User: The target is an archaeal ATPase, possibly a single domain of it: MKIITVGSRQFVTSFRLAGVQGVITTPDKALGEIKRLSDDPEVGLVLVSDDISEPINDQLTALRAEKSTLVFALPSAGATKTDVDYRAMLKKILGV

The starting nanobody, numbered sequentially like the target: QVQLVESGGGSVQPGESLRLSCQASGRLSSIPVVAWYRQAPGKQRELVARIFGNGGAYYGDSAWGRFTISRDNTRNTVYLQMTSLNVEDTAVYYCNGYLLVRGGYIDFDAYWGRGTQVTVSS

Predicted complex (target, then binder):
């Protein structure tokens, strides 16, 4: 299965350095991107930066009820305004 | 409230196989990620395998090539098939489940089983 990130530039770029593909987007486009990824049978997990997911939380809740693809929100520097250790988050999710 | 209960542990000889079961008291389909961890005496807990709701699996270094994790949502059970067991696989094996919480965030420690003992000795 593939793991894809969706989020702001810093979030997506940080995960690309760890080898995870991603889509840089904005809140107004993100739902369309996440819907497209959730229809891709190779994509099993979408990690969304919370600065992107927060404005669309209700729509993402509805998507989660309809789709088998996992959509997780992760903290981001844009939403929390703190340094975020994306490598540590990836280790928790993948268990490495 | 979901509880995870491990079973299938026991004593075996080197080279033998065991299958561990992790049964959820509620709907397993509501737990997006389930993992097996193990802890040998005097060692830190280590990841054995992890399985996602779509069936994707990831393995720790100690399990690679020998163990298989699988998920059966209709039986509310996650399995760990262990083959080619050796003495170094002796440990308590724990089942762990993630919880998706408000806002889509993850609680990585939401559900833990009590463990099942696996002993490999000649």

Reply: All structures and outcomes here are computed, so a prediction, not an assay, decides each result.

User: With aspartate in place of the binder's Gly104, would binding suffer?

Reply: Yes, predicted binding suffers. This CDR3 glycine forms a backbone-to-backbone hydrogen bond with target Ala73, while the variant finds no reliable placement. A charged side chain may crowd that close approach.

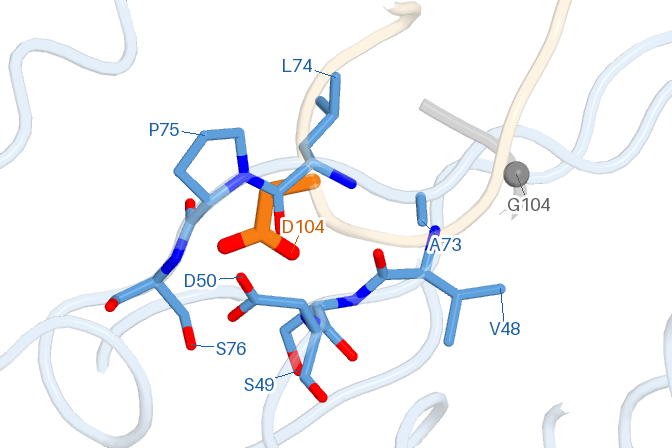
Aspartate at 104, overlaid on the earlier pose near Asp50 and Ala73, with the old side chain gray, the new orange and target residues blue. Each close-up shows one of several predicted models, with close polar atoms joined by dashes; the discussion ignores those that don't recur across predictions.

User: Does leucine in place of Ile106 retain, exceed or fall short of the starting design's binding?

Reply: It exceeds it in the prediction and becomes the current lead. Both side chains lie against target Phe72, and binder Asn54 gains contact with target Leu70. Leucine's different branching may seat CDR3 better.

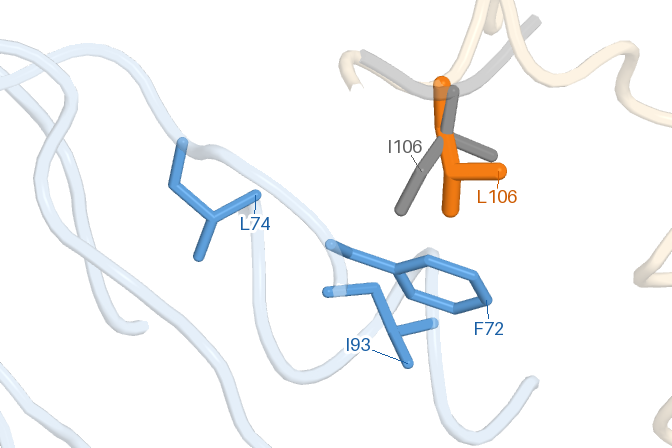
Leucine at 106 near target Phe72, Leu74 and Ile93.

User: Does serine in place of Asn54 compromise recognition?

Reply: Yes, predicted recognition is badly compromised. In CDR2, Asn54 hydrogen-bonds to the backbone of target Gly44 and rests on Leu70. Serine is probably too short to do both, and the docking becomes uncertain.

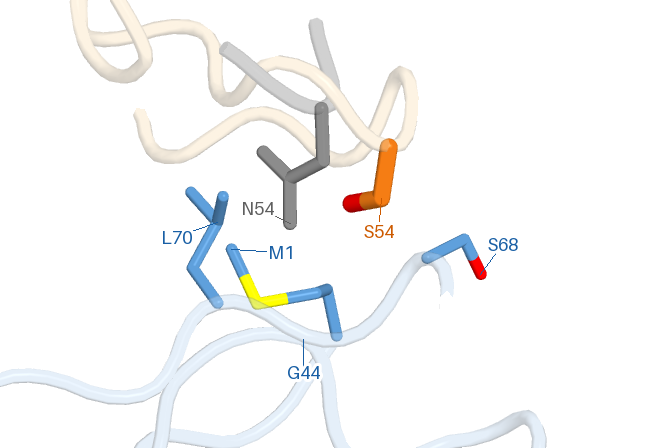
Serine at 54 near target Gly44 and Leu70.

User: Does valine in place of Tyr58 gain or lose affinity?

Reply: Neither; predicted affinity is about the same, and the lead keeps tyrosine. Its CDR2 ring leans on target Leu94, which valine only grazes, so that contact seems to matter little here.

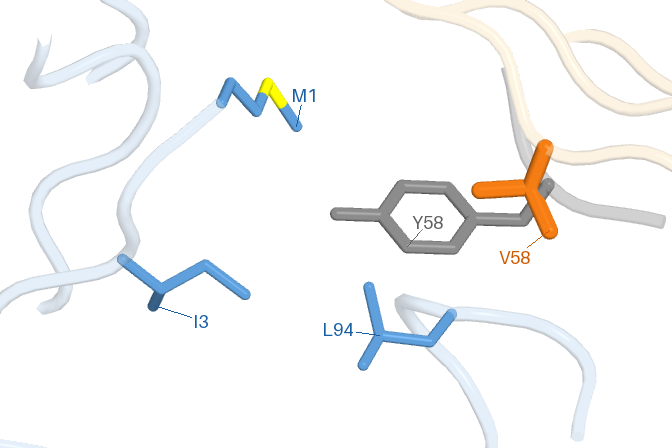
Valine at 58 near target Met1, Ile3 and Leu94.

User: Is serine in place of Asn54, with isoleucine in place of Gly56, an improvement?

Reply: No, it is a large predicted step backward, with no dependable pose. Gly56 has no lasting target contact, whereas Asn54 holds target Gly44 and Leu70. Serine alone is already very costly, so this says little about isoleucine.

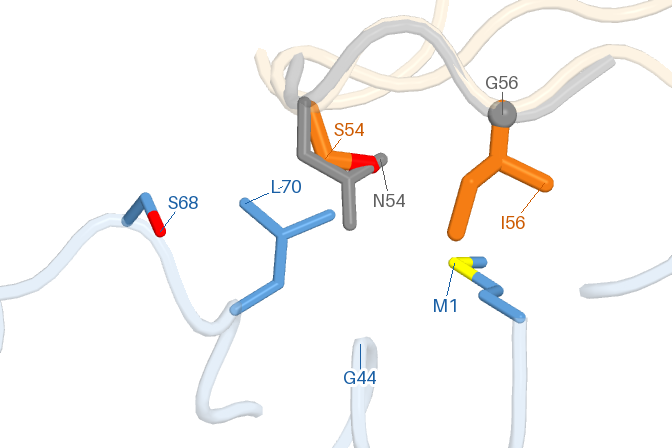
Serine at 54 and isoleucine at 56, overlaid on the earlier pose near target Met1, Gly44 and Leu70.

User: With glutamine in place of both Gly103 and Tyr105, would binding suffer?

Reply: Yes, heavily, in the prediction, and the placement is unresolved. Gly103 only brushes the target, but Tyr105 hydrogen-bonds to target Asp50 and lies against Ala73, Leu74 and Pro75. Losing the ring could explain it, though the mutations cannot be separated.

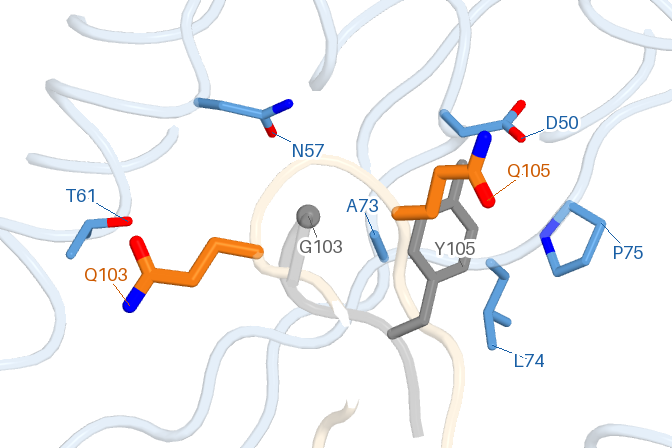
Glutamines at 103 and 105, overlaid on the earlier pose near target Asp50, Asn57 and Ala73.

User: How does histidine in place of Val33, with isoleucine in place of Leu100, compare with the current lead?

Reply: It falls far short in predicted binding, with no convincing docking. Val33 in CDR1 and Leu100 in CDR3 both press on target Phe72. Either histidine's polarity or isoleucine's shape might disturb this hydrophobic cluster.

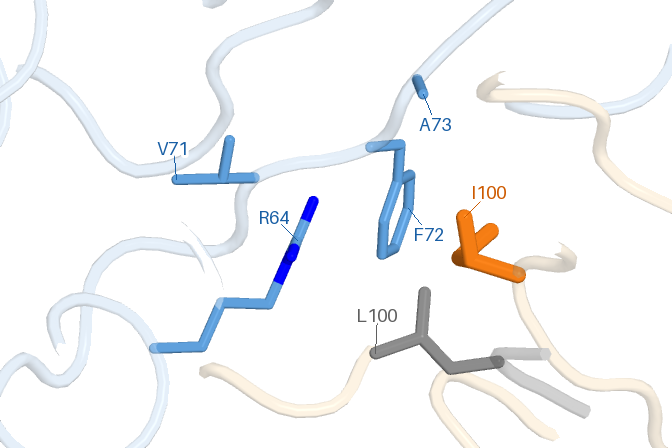
Isoleucine at 100, overlaid on the earlier pose near target Val71, Phe72 and Ala73.

User: Does isoleucine in place of Val33 compromise recognition?

Reply: No, predicted recognition improves greatly, making this the current lead. Isoleucine keeps target Phe72 and reaches Ile93, its extra carbon apparently filling a gap. Binder Leu106 adds contact with Ile93 and a backbone bond to target Ala73, and binder Tyr98 settles against target Lys92. Binder Leu47 and Tyr58 let go of target Gly95 and Leu94.

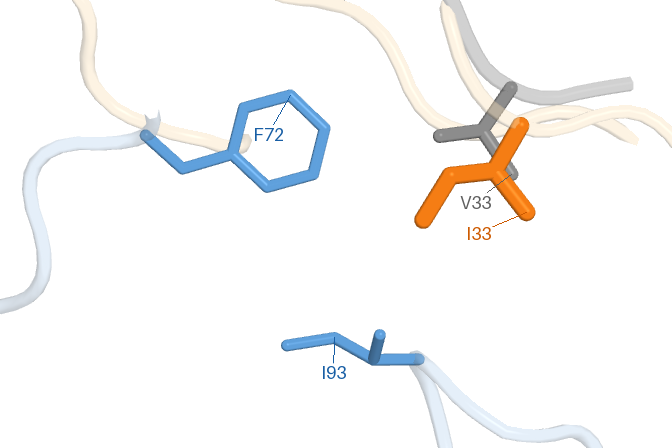
Isoleucine at 33 near target Phe72 and Ile93.

User: Does glycine in place of Ala110 gain or lose affinity?

Reply: It loses predicted affinity, though neither residue steadily touches the target. Binder Leu47 regains target Gly95, but CDR3 loses its Tyr105, Leu106 and Phe108 contacts with target Leu74, Ala73 and Met89, respectively. Glycine may loosen the loop.

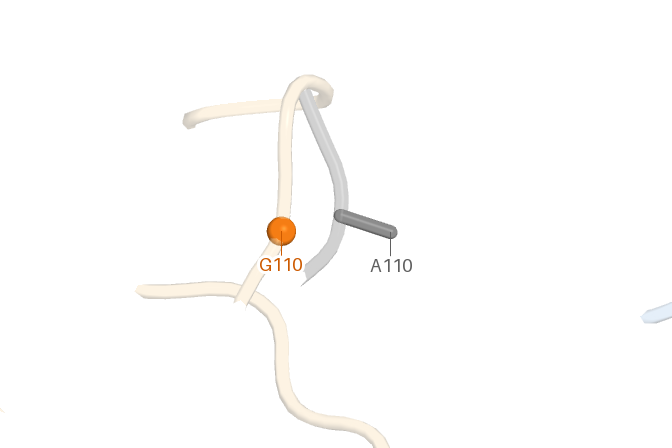
Glycine at 110, with no target residue close enough to draw.

User: Is leucine in place of Tyr98 an improvement?

Reply: No, it is a predicted step backward. Tyrosine lies against target Lys92, which leucine hardly reaches. The binder picks up contacts with target Leu94, Gly95 and the Lys92 backbone, but CDR3 loses one with Leu74 and a bond to Ala73. A broad ring probably supports lysine's long chain better.

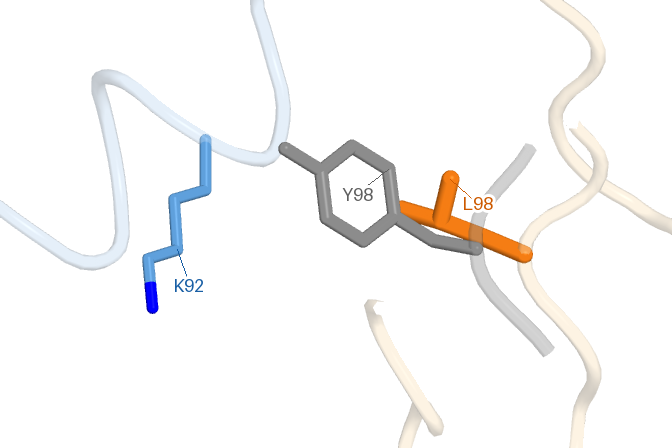
Leucine at 98 near target Lys92.

User: With lysine in place of Tyr98, would binding suffer?

Reply: Yes, predicted binding suffers severely, and no clear pose emerges. Besides removing the ring, this puts a positive charge near target Lys92, which may explain why it fares worse than leucine.

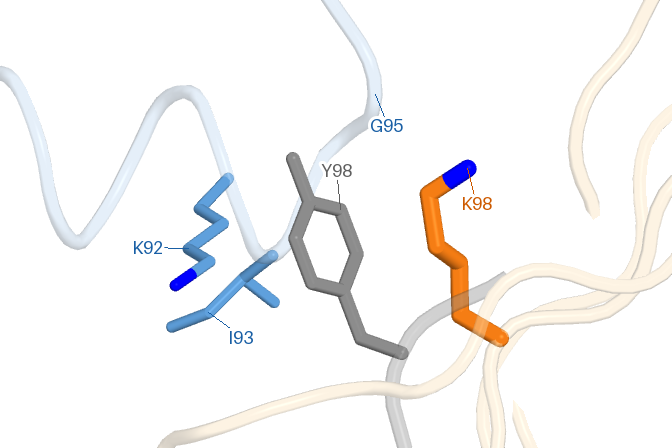
Lysine at 98 near target Lys92, Ile93 and Gly95.

User: How does leucine in place of Ile31, with isoleucine in place of Gly56, compare with the current lead?

Reply: It exceeds it in predicted binding, and both mutations carry forward. Position 31 in CDR1 has no stable target contact either way. Ile56 adds hydrophobic contact with target Met1, while binder Leu106 loses its bond to target Ala73. The new contact may help, but neither mutation is tested alone.

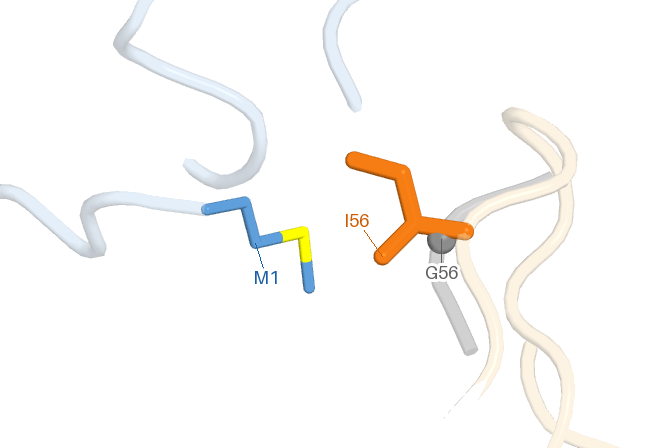
Isoleucine at 56 near target Met1.

User: Does threonine in place of Tyr105 compromise recognition?

Reply: Yes, predicted recognition drops sharply, leaving the pose in doubt. Tyr105 hydrogen-bonds to target Asp50 and Glu54 and covers Ala73 and Leu74. Threonine has a hydroxyl too, but probably lacks the reach and flat surface.

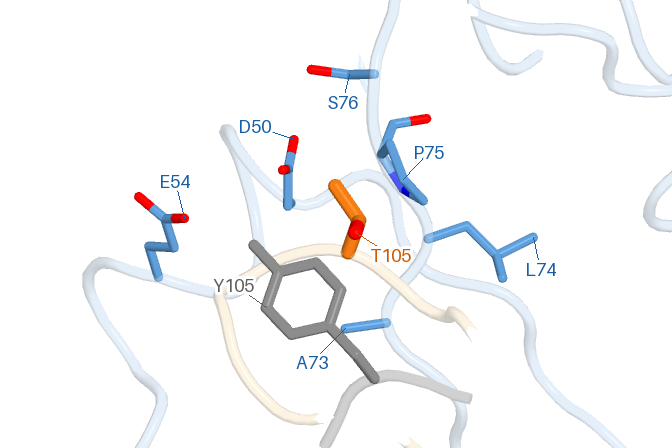
Threonine at 105, overlaid on the earlier pose near target Asp50, Glu54 and Leu74.

User: In the current lead, does serine in place of Asn54 gain or lose affinity?

Reply: It loses much predicted affinity, and the docking is again unreliable. Asn54 still holds target Gly44 and Leu70, and the intervening mutations apparently cannot make up for shortening it.

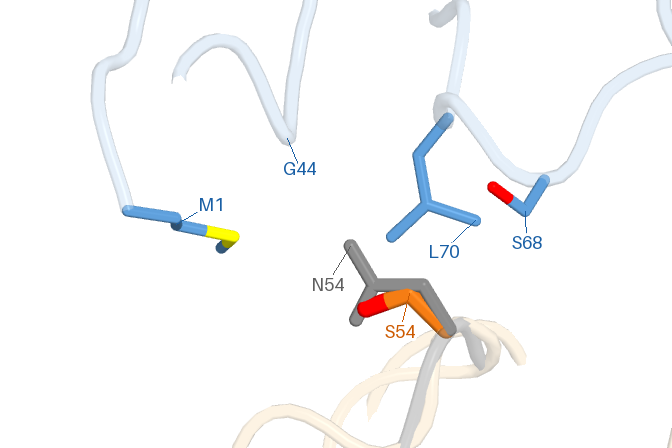
Serine at 54, overlaid on the earlier pose near target Gly44 and Leu70.

User: Is serine in place of Asn54, with valine in place of Tyr58, an improvement?

Reply: No, it is predicted to be far worse, without a trustworthy placement. Tyr58 now hydrogen-bonds to the backbone of target Met1, so both residues replaced are backbone partners. Serine alone could account for the drop.

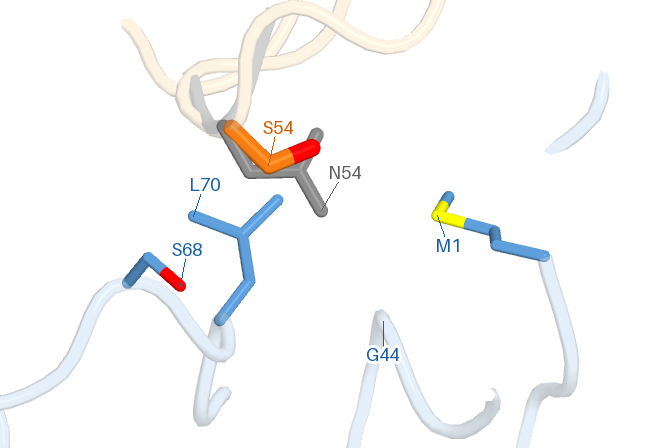
Serine at 54 in the double variant, overlaid on the earlier pose near target Met1, Gly44 and Leu70.

User: With leucine in place of Ile33, would binding suffer?

Reply: Yes, predicted binding suffers greatly, and the pose is uncertain. Isoleucine meets target Phe72 and Ile93. Leucine is the same size but branches farther from the backbone, so shape seems decisive.

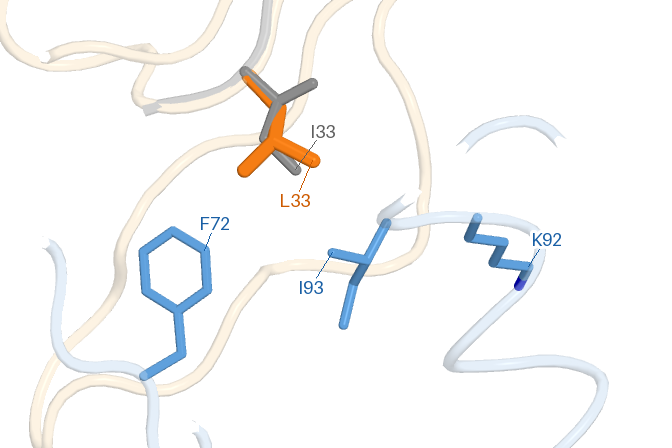
Leucine at 33 near target Phe72, Lys92 and Ile93.

User: How does valine in place of Tyr58, alone, compare with the current lead?

Reply: It falls far short in predicted binding. The bond to target Met1 goes, valine makes no lasting contact, and binder Tyr105 slips off target Leu74. This mutation is neutral in the earlier lead, which lacks that bond, so tyrosine's value seems to depend on its surroundings.

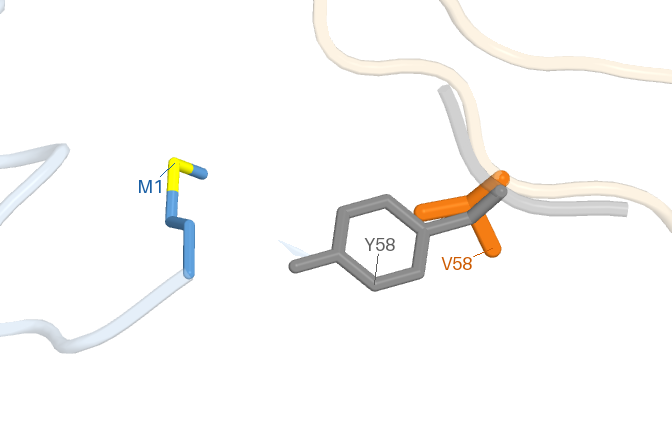
Valine at 58 near target Met1.

User: Does methionine in place of Ile33 compromise recognition?

Reply: Yes, predicted recognition is severely compromised, with no settled docking. Methionine is hydrophobic but flexible and unbranched. The space by target Phe72 and Ile93 appears to prefer branching next to the backbone, as in valine and isoleucine.

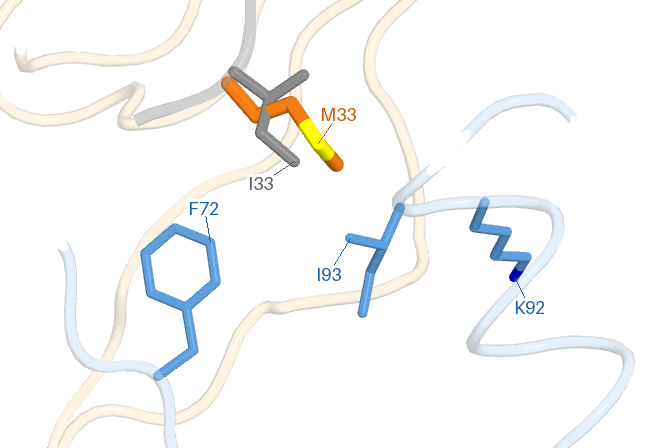
Methionine at 33 near target Phe72, Lys92 and Ile93.

User: Which design is best overall, and what does this target want?

Reply: The best carries Leu31, Ile33, Ile56 and Leu106. It has a confidently modelled interface and far better predicted binding than the start.

Its sequence is: QVQLVESGGGSVQPGESLRLSCQASGRLSSLPIVAWYRQAPGKQRELVARIFGNGIAYYGDSAWGRFTISRDNTRNTVYLQMTSLNVEDTAVYYCNGYLLVRGGYLDFDAYWGRGTQVTVSS

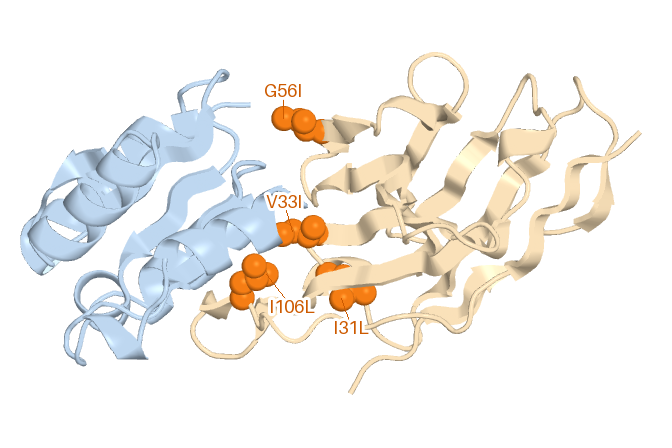
The final complex, with the target pale blue, the binder pale orange and side chains that differ from the start as orange spheres.

The predictions favor closely fitted hydrophobic side chains around target Phe72 and Ile93: isoleucine at binder position 33 and leucine at 106, alongside Pro32, Phe52, Leu100 and Phe108. They favor tyrosine at 105 for target Asp50 and Glu54, and at 98 for target Lys92. In CDR2, they favor Asn54 and Tyr58 bonding to the backbone of target Gly44 and Met1, with Ile56 against Met1 a possible further help.

They argue against shortening binder residues 54 or 105, or 58 once it bonds to Met1. They also disfavor leucine or methionine at 33, leucine and especially lysine at 98, aspartate at 104, and glycine at 110.